# Shaping an antibody against a STAS domain

The target is a STAS domain-containing protein from Rhodospirillales, and the sequence used here may be just one domain of it.

Target sequence: MDYAFTTIEGCDGILLSGRCTYEDGTRFHDMLRDWDFAASPKVPIDLRFVTFIDSAAIGMMFILANRCREAGGHIIASGAAPHILRALRRAALDRYMEFR

The site is mostly helical. One side offers the loop residues F52, I53 and D54, followed by a largely nonpolar helical face of S55, I58, G59, F62 and I63. The other runs from P82 to Y96, mixing small alanines (A87, A91, A92) with H83 and the positively charged R86, R89, R90 and R95.

The binder is an antibody Fv, the paired variable domains of a heavy and a light chain.

Starting design: VH: QVQLLESGGKLVKPGGSLRLSCAASGFTFSDYAMIWIRQAPGKGLEWISYIWLFPGVPIYADSLMGRFTISRDNAKNSLYLQMNSLRTEDTAVYYCARDYFIFEPGIGVFFLIDHWGQGTLVTVSS VL: DIVMTQSPLSLPVTPGEPASISCRSSQSFDPSKGNNDLEWYLQKPGQSPQLLIYLISNRFSGVPDRFSGSGSGTDFTLKISRVEAEDAGVYYCMQGLEYPFTFGGGTKVEIK

In silico complex, binder last:
């Protein structure tokens, strides 16, 4: 998994790419540490380049969503491939973030 | 061999509380999301709550009005359902189930409810 | 919540005859958005439910090939090509699209 902080539709956001798996724990922790949750009430996440997600990476997405909600914000995730979006919705992650 | 065994179902009065347990064995419990599903006598199936594997994020049907709390203890291979302010309409057999994550080339990632326990009966009556 | 409506409610069947069970969703399944998580379960008398079909048409491991699932949009069907005595029970469809995930009301298959 690679991540980049970038501008998405005029807001500071996060681009995720590649395979998101249990092996990405350190990179995910670094991303959470470096992201300023208090400065951004909306957090757009671009999933267009995510090619695979496992159950551990779905758990990391729950952690991200909870951190954002604790800061009074919310996540808008977009562009997931159909089978990725199916898995994220089947995990009920749409209770914690918006999928477009 | 995968085994899920619910326990704690009994007769309780309306307004009472009850804690159900589900003991898991034969698999790595911490790798699976877990589910509570209930069935009132002579009725259909109702999904009650869902708890993610890690972090243990609970998800509830909005209709439960915050009366039920799902939890898990991965060190003890156990799933729990705390039920408060019980009503007669909560009378049901309560099943625990596991949600099995699969990747298959050509299909992608998806989940199956591949194993259910035998259920435990909760009766709410005066 | 997505409402799943099954028909018929009761289905008496002569052994060896085909059976067909319908499930209708209050929301359309759009495969381009990954909306294809339609499942079928059988609850035999006195038993907990067991998975038969996942993702509309895929048989779960150990399920006989006389069971088949099909459908799209809002309309889905479970077919049993030749009903056997062991197929008696209540059949449920379930949507895995949007939480809370919901079951149909059930179809009771009885052997005449």
């Amino acid at each position: 998994m690679d991540y980049a902080f970038t501008t998405i539709e005029g807001c500071d956001g996060i681009l995720l790419s590649g395979r998101c798996t249990y092996e990405d724990g350190t990179r995910f922790h670094d991303m959470l540490r470096d992201w300023d949750f208090a400065a951004s009430p909306k957090v757009p996440i671009d999933l267009r380049f995510v090619t695979f997600i496992d159950s551990a990476a779905i758990g990391m997405m729950f952690i991200l969503a909870n951190r954002c909600r604790e800061a009074g914000g919310h996540i808008i995730a977009s562009g997931a491939a159909p089978h990725i979006l199916r898995a994220l919705r089947r995990a009920a992650l749409d209770r914690y973030m918006e999928f477009r | 061999q995968v085994q899920l065994l619910e326990s704690g179902g009994k007769l309780v009065k309306p307004g009472g509380s009850l804690r159900l347990s589900c003991a898991a064995s034969g698999f790595t419990f911490s790798d699976y999301a877990m589910i509570w599903i209930r069935q009132a006598p002579g009725k259909g199936l109702e999904w009650i709550s869902y708890i993610w594997l890690f972090p243990g994020v609970p998800i509830y049907a909005d209709s439960l009005m915050g009366r039920f709390t799902i939890s898990r203890d991965n060190a003890k291979n156990s799933l729990y359902l705390q039920m408060n302010s019980l009503r007669t309409e909560d009378t049901a057999v309560y099943y625990c189930a596991r949600d099995y994550f699969i990747f298959e080339p050509g299909i992608g990632v998806f989940f199956l409810i591949d194993h259910w326990g035998q259920g435990t009966l909760v009766t709410v009556s005066s | 919540d997505i409402v799943m409506t099954q028909s018929p409610l009761s289905l008496p069947v002569t052994p060896g005859e085909p059976a067909s069970i319908s499930c209708r969703s209050s929301q359309s399944f759009d495969p381009s958005k990954g909306n294809n998580d339609l499942e079928w379960y059988l609850q035999k008398p006195g038993q907990s439910p067991q998975l038969l079909i996942y993702l509309i048409s895929n048989r779960f491991s150990g399920v006989p090939d006389r069971f088949s699932g099909s459908g799209s949009g809002t309309d889905f069907t479970l077919k049993i090509s030749r009903v056997e005595a062991e197929d008696a029970g209540v059949y449920y469809c379930m949507q895995g699209l949007e939480y809370p995930f919901t079951f149909g009301g059930g179809t009771k298959v009885e052997i005449k």

Each chain is numbered sequentially, not by an antibody scheme. Binder residues are marked heavy or light, and unmarked residues belong to the target. Each mutant is compared with the parent, the best design up to that point. All structures and outcomes here are a model's predictions, plausible but unverified by experiment.

## Light G34N

What happens when a glycine in CDR-L1 becomes asparagine? Light G34N is predicted to be severely damaging. The glycine only grazes P82 and R86, yet the mutant cannot be placed on the target with confidence. Glycine takes little room and allows backbone angles that other residues resist, and either property may matter here.

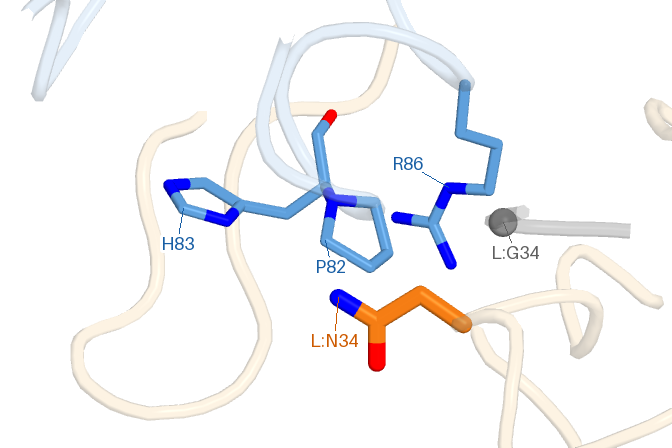
Light G34N near target P82, H83 and R86, with the old side chain in gray, the new one in orange and target residues in blue. These views use one predicted model apiece and draw its polar contacts as dashes; the description keeps to bonds found in a majority of the models.

## Light L55W

Can CDR-L2 take a tryptophan in place of leucine? The prediction for light L55W is severe damage. The leucine rests against R86, whereas the mutant has no reliable docked structure. Tryptophan can stack well on arginine, but its broad, rigid rings may not fit this space.

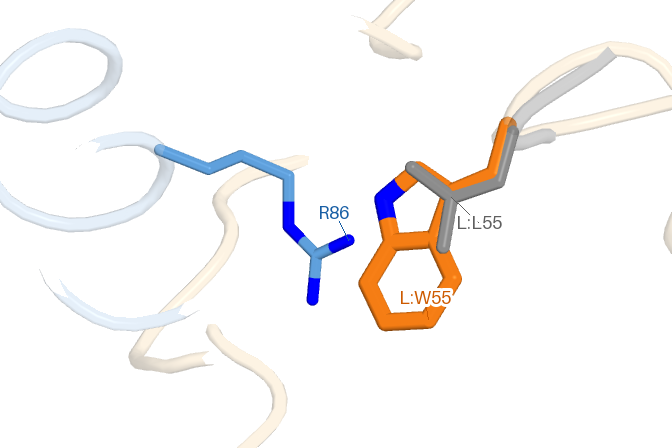
Light L55W, superimposed on the parent's pose, with target R86.

## Heavy Y50F

How much does one hydroxyl group in CDR-H2 matter? Removing it with heavy Y50F is predicted to be highly damaging. The tyrosine packs against A91 and A92, and with phenylalanine the binding pose becomes uncertain. Since the ring is retained, that packing does not explain the result. The hydroxyl may help organize the antibody itself.

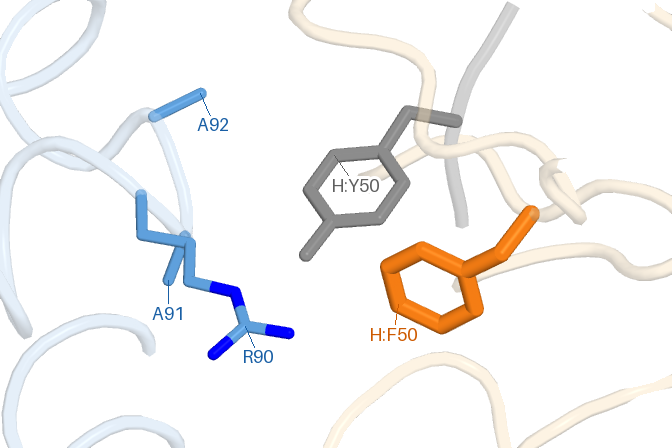
Heavy Y50F beside target R90, A91 and A92.

## Light G34R

How does a long, charged side chain fare at the CDR-L1 glycine? Light G34R is also predicted to be severely damaging. The glancing contact with P82 and R86 again gives way to an uncertain pose. Repulsion from R86 could contribute, but neutral asparagine fares badly too, so the simpler inference is that this position needs glycine's smallness or flexibility.

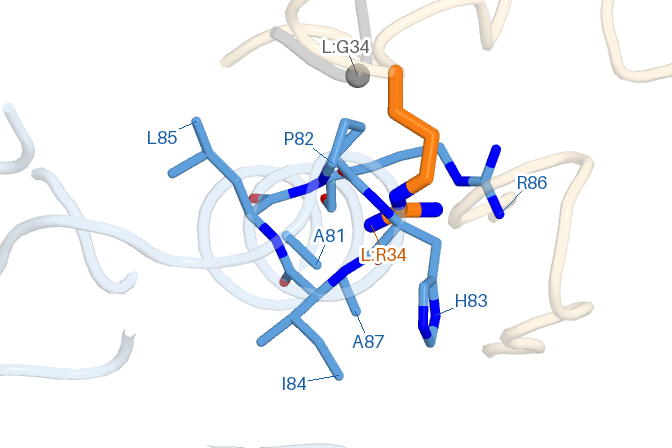
Light G34R, overlaid on the parent's pose, with the target stretch from A81 to A87.

## Heavy P55T

What if threonine replaces a proline in CDR-H2? Heavy P55T is predicted to do major damage. The proline lies against G59, F62 and I63, and without it the model settles on no convincing complex. Its compact ring probably both fits the shallow surface at G59 and holds the loop in shape.

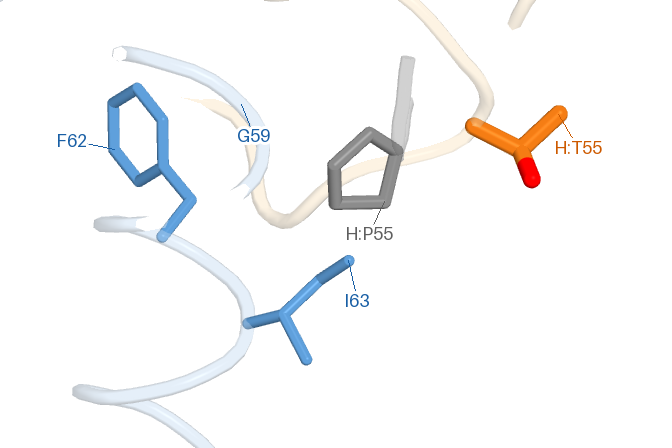
Heavy P55T, laid onto the parent's pose, with target G59, F62 and I63.

## Light D37Y

Can tyrosine stand in for an aspartate in CDR-L1? The model predicts light D37Y to be very damaging. The aspartate forms a salt bridge with R90, and the mutant yields no dependable pose. Tyrosine removes the negative charge and adds bulk, either of which could upset the fit around this arginine.

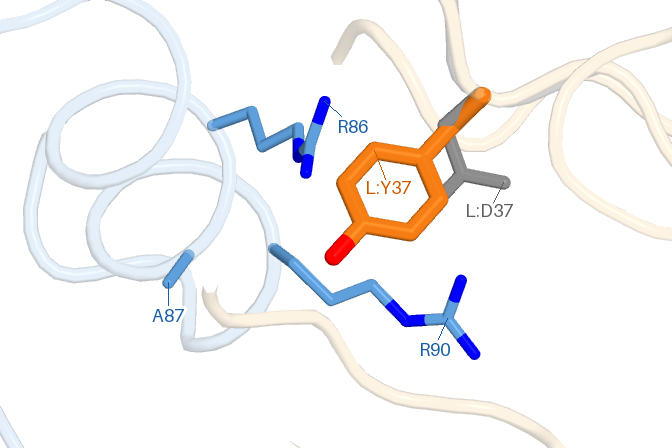
Light D37Y with target R86, A87 and R90.

## Light P31M

What does a flexible methionine do in place of a CDR-L1 proline? Light P31M is predicted to be damaging. The proline just brushes P82, while methionine makes no consistent contact with the target. So small a loss hardly explains the outcome, and the proline may serve mainly to stiffen its loop.

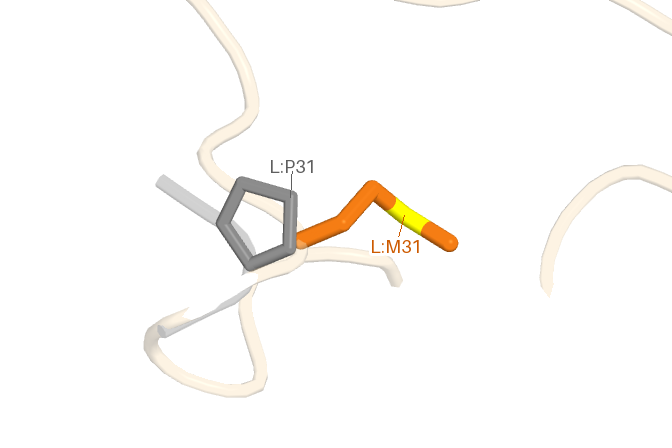
Light P31M, with no target residue near enough to be drawn.

## Light F101L

What follows when a phenylalanine in CDR-L3 shrinks to leucine? Light F101L is predicted to be advantageous, and this mutant becomes the parent. The phenylalanine packs against R90, which the leucine only skims. Nearby, however, light Y99 now packs against R90 and hydrogen bonds to both its side chain and its backbone, while heavy D62 loses its salt bridge with R95. The smaller residue may give the tyrosine room to engage R90, so a substitution can act through its neighbors.

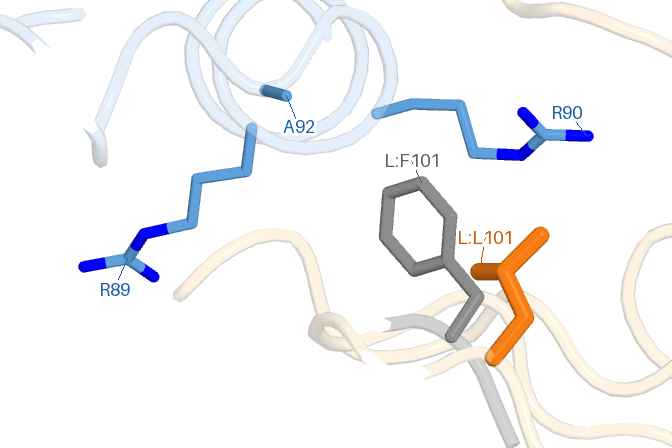
Light F101L with target R89, R90 and A92.

## Heavy D99F

With light F101L in place, can a CDR-H3 aspartate become phenylalanine? Severe damage is predicted for heavy D99F. This aspartate also forms a salt bridge with R90, and the mutant cannot be docked with any certainty. As with light D37Y, an aromatic ring seems a poor replacement for a small acid next to this arginine.

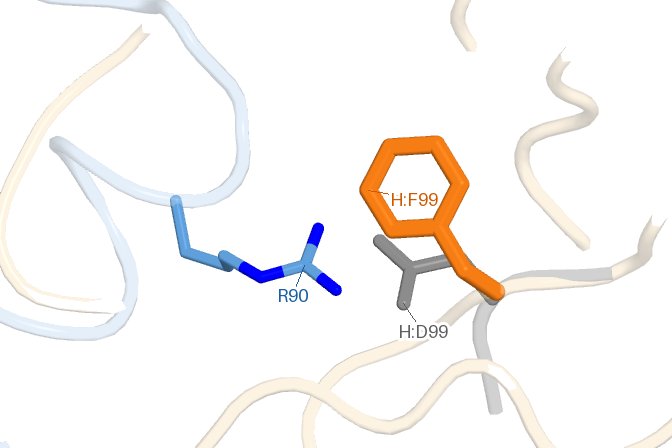
Heavy D99F, superimposed on the parent's pose, with target R90.

## Light N36Y

How does tyrosine compare with asparagine in CDR-L1? Light N36Y is predicted to be damaging. The asparagine hydrogen bonds to R86, whereas the tyrosine only packs against it. The backbone hydrogen bond from heavy I107 to R86 also disappears, along with the packing and backbone hydrogen bond between heavy V109 and H83. The larger ring may be nudging CDR-H3 away from the helix.

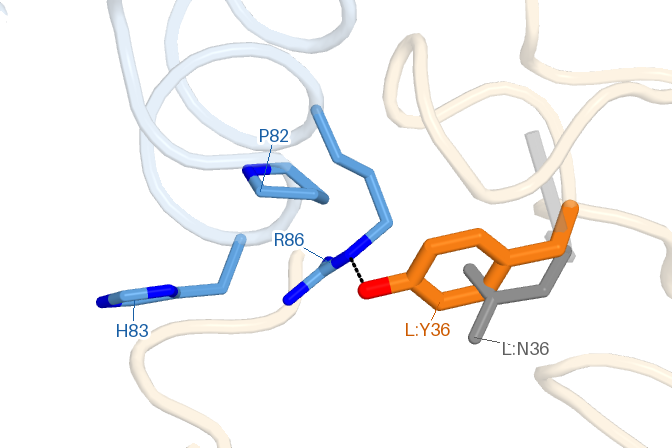
Light N36Y beside target P82, H83 and R86.

## Heavy F103W

What does a larger ring do at this CDR-H3 position? Heavy F103W is predicted to be tolerated, with no real gain or loss, so the parent stays. Tryptophan packs against F52 just as phenylalanine does. There appears to be room for the extra bulk, but nothing more for it to reach.

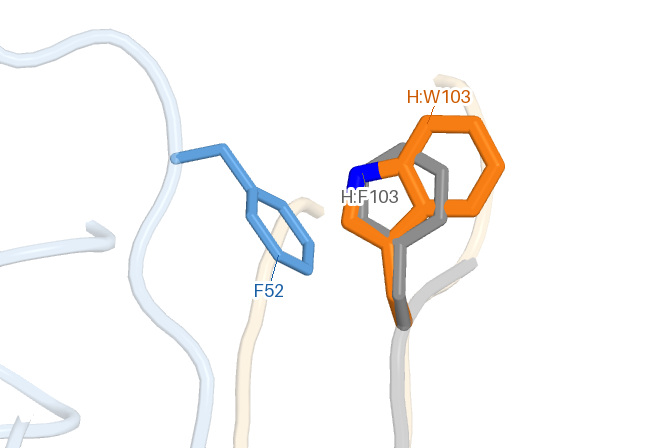
Heavy F103W with target F52.

## Heavy F101H

And if another CDR-H3 phenylalanine becomes a polar histidine? Heavy F101H is predicted to be damaging. Histidine keeps the packing against D54 and adds a hydrogen bond to the backbone of I53. At R90, heavy F111 gains a backbone hydrogen bond and light E39 a salt bridge, while light Y99 loses its hydrogen bond to the side chain.

These contacts do not readily explain the result. Polar groups must give up water to pair at an interface, and the new bonds may not make up for that or for the loss of a hydrophobic ring.

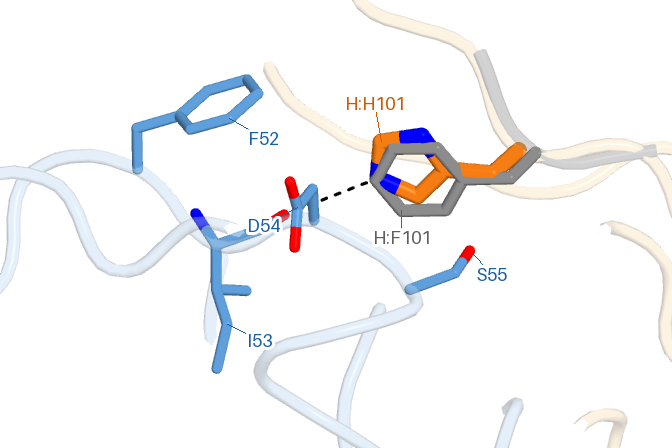
Heavy F101H with target F52, I53, D54 and S55.

## Heavy G108H

What is the effect of giving the CDR-H3 glycine a histidine side chain? The predicted effect of heavy G108H is damaging. Glycine lightly touches H83 and R86, and histidine grazes only H83. Next door, heavy V109 loses its packing against F52 and H83 and its backbone hydrogen bond to H83, though heavy I59 gains contact with Y96. The glycine probably permits the turn that presents its neighbor to the target.

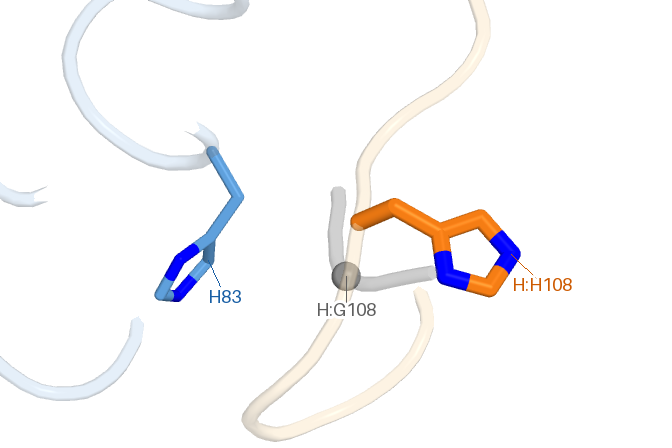
Heavy G108H near target H83.

## Heavy P55V

How does nonpolar valine fare at the CDR-H2 proline? Heavy P55V is predicted to be damaging, though less drastically than the threonine substitution. Valine does not sustain the packing against G59, F62 and I63. Heavy P58 loses its backbone hydrogen bond to Y96, and light Y99 its hydrogen bond to the R90 side chain, while light E39 gains a salt bridge with R90. With both polar and nonpolar replacements faring worse, proline's shape and backbone restraint look more important than hydrophobicity alone.

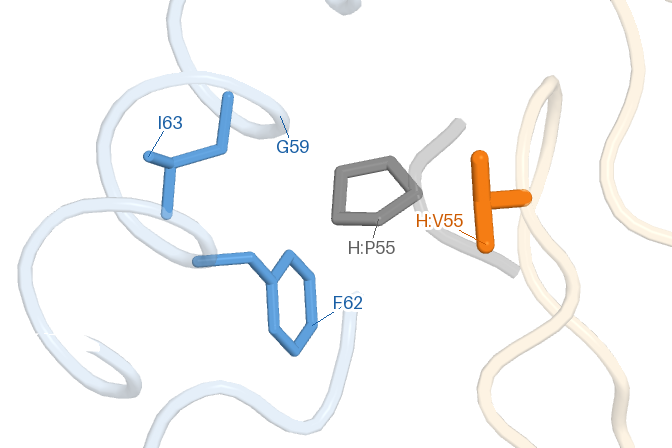
Heavy P55V with target G59, F62 and I63.

## Light P100L

Can leucine replace the proline in CDR-L3? Light P100L is predicted to be damaging. The proline's faint contact with R95 gives way to no lasting contact for leucine. Light Y99 gains packing and a hydrogen bond with R95, and light L101 packs against R90. However, the salt bridge from light D37 to R90 is lost, as are the backbone hydrogen bond from heavy P58 to Y96 and the packing of heavy V109 on A87. Such scattered changes suggest that reshaping this loop shifts the whole antibody on the site.

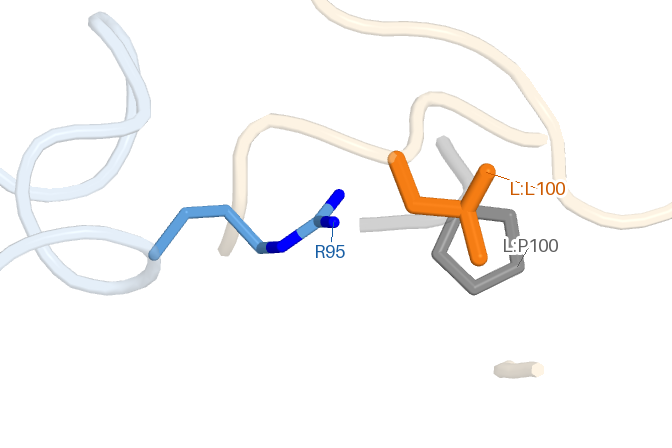
Light P100L near target R95.

## Heavy F54R

What about exchanging a CDR-H2 phenylalanine for a charged arginine? Heavy F54R is predicted to be tolerated, leaving things about where they were, and it is not carried forward. Both residues make only marginal contact with G59. The side chain probably faces mostly toward solvent, where even a sharp change in chemistry matters little.

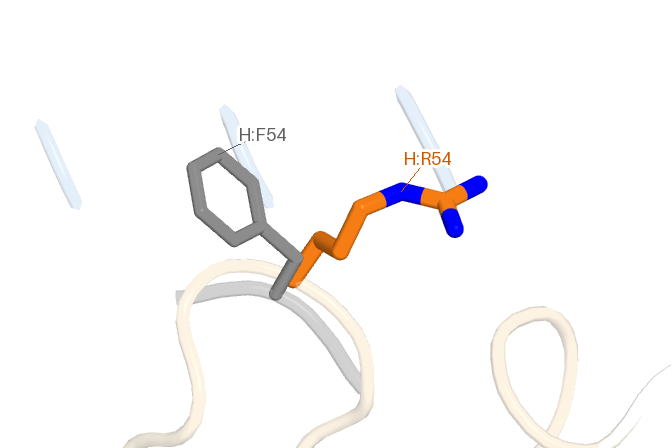
Heavy F54R, with no target residue close enough to appear.

## Heavy V109N

What happens when a CDR-H3 valine becomes a polar asparagine? The prediction is that heavy V109N is advantageous, making this mutant the new parent. Valine packs against F52, H83 and A87. Asparagine gives up that packing and hydrogen bonds to the backbone of I53, while keeping its own backbone hydrogen bonds to H83 and R86.

Heavy F101 now also packs against I53, I58 and A87, although heavy Y50 loses contact with A91 and heavy F111 with I58. The amide may anchor the loop so that heavy F101 sits deeper. Heavy F101H reaches the I53 backbone too, but here the bond comes with the hydrophobic ring intact.

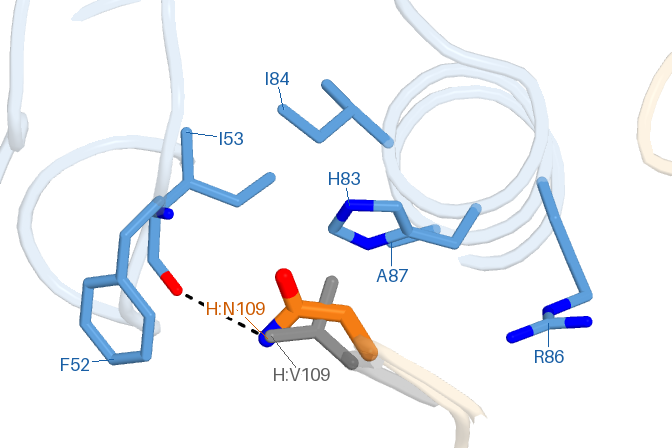
Heavy V109N with target F52, I53, H83, R86 and A87.

## Heavy F103Y

In this parent, what does adding a hydroxyl to a CDR-H3 ring do? Heavy F103Y is predicted to be tolerated, with essentially no change, and the parent is kept. Tyrosine packs against F52 as phenylalanine does, and heavy Y50 regains contact with A91. Together with the tryptophan mutant, this suggests that the aromatic contact with F52 is not fussy about the ring.

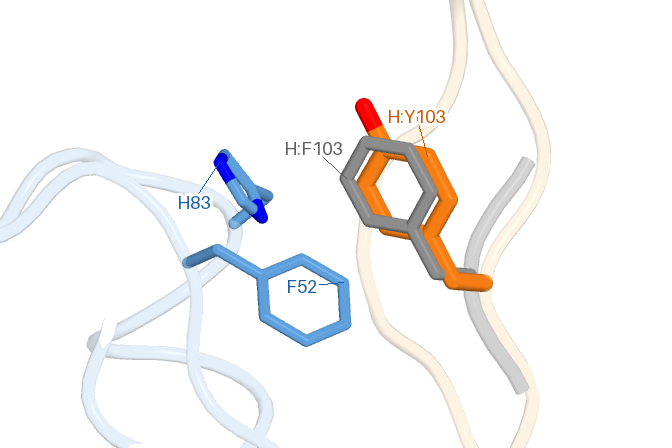
Heavy F103Y beside target F52 and H83.

## The resulting design

The best design overall carries light F101L and heavy V109N. It is predicted to be far better than the starting antibody, with a confidently modelled interface in which light L101 now packs against R90.

Final design: VH: QVQLLESGGKLVKPGGSLRLSCAASGFTFSDYAMIWIRQAPGKGLEWISYIWLFPGVPIYADSLMGRFTISRDNAKNSLYLQMNSLRTEDTAVYYCARDYFIFEPGIGNFFLIDHWGQGTLVTVSS VL: DIVMTQSPLSLPVTPGEPASISCRSSQSFDPSKGNNDLEWYLQKPGQSPQLLIYLISNRFSGVPDRFSGSGSGTDFTLKISRVEAEDAGVYYCMQGLEYPLTFGGGTKVEIK

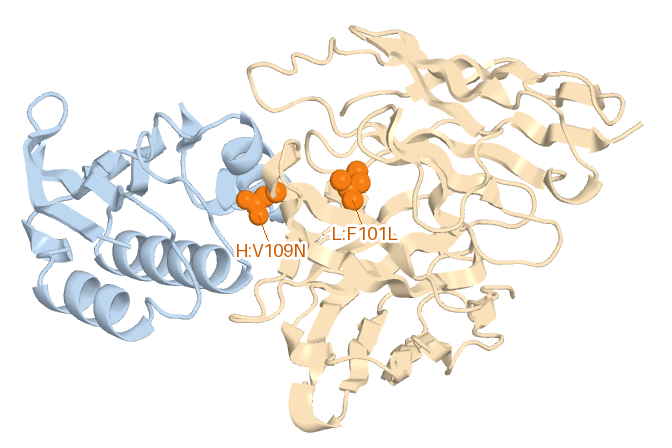
The whole final complex, with the target in pale blue, the binder in pale orange and the side chains that differ from the start as orange spheres.

## What this target wants from a binder

The predictions favor surrounding R90 with small acids at heavy D99 and light D37, a hydrogen-bonding tyrosine at light Y99, and leucine over phenylalanine at light position 101. For R86, they favor a compact amide at light N36, a modest nonpolar side chain at light L55, and backbone hydrogen bonds from heavy I107 and heavy N109.

Around I53, the favored pairing is a small polar side chain at heavy N109 for the target's backbone and a hydrophobic ring at heavy F101 for packing. On the nonpolar face around F62, the model prefers proline at heavy P55, alongside heavy W52 and heavy V57, which pack there but are untested. Heavy Y50 is best left with its hydroxyl. Heavy position 103 accepts any of the aromatic rings tried, and heavy position 54 accepts arginine, without benefit in either case.

The predictions argue against putting large aromatic rings in place of the aspartates, asparagine and leucine that meet R86 and R90. They also argue against replacing the glycines at light G34 and heavy G108 or the prolines at light P31 and light P100, which scarcely touch the target but probably shape the loops that do.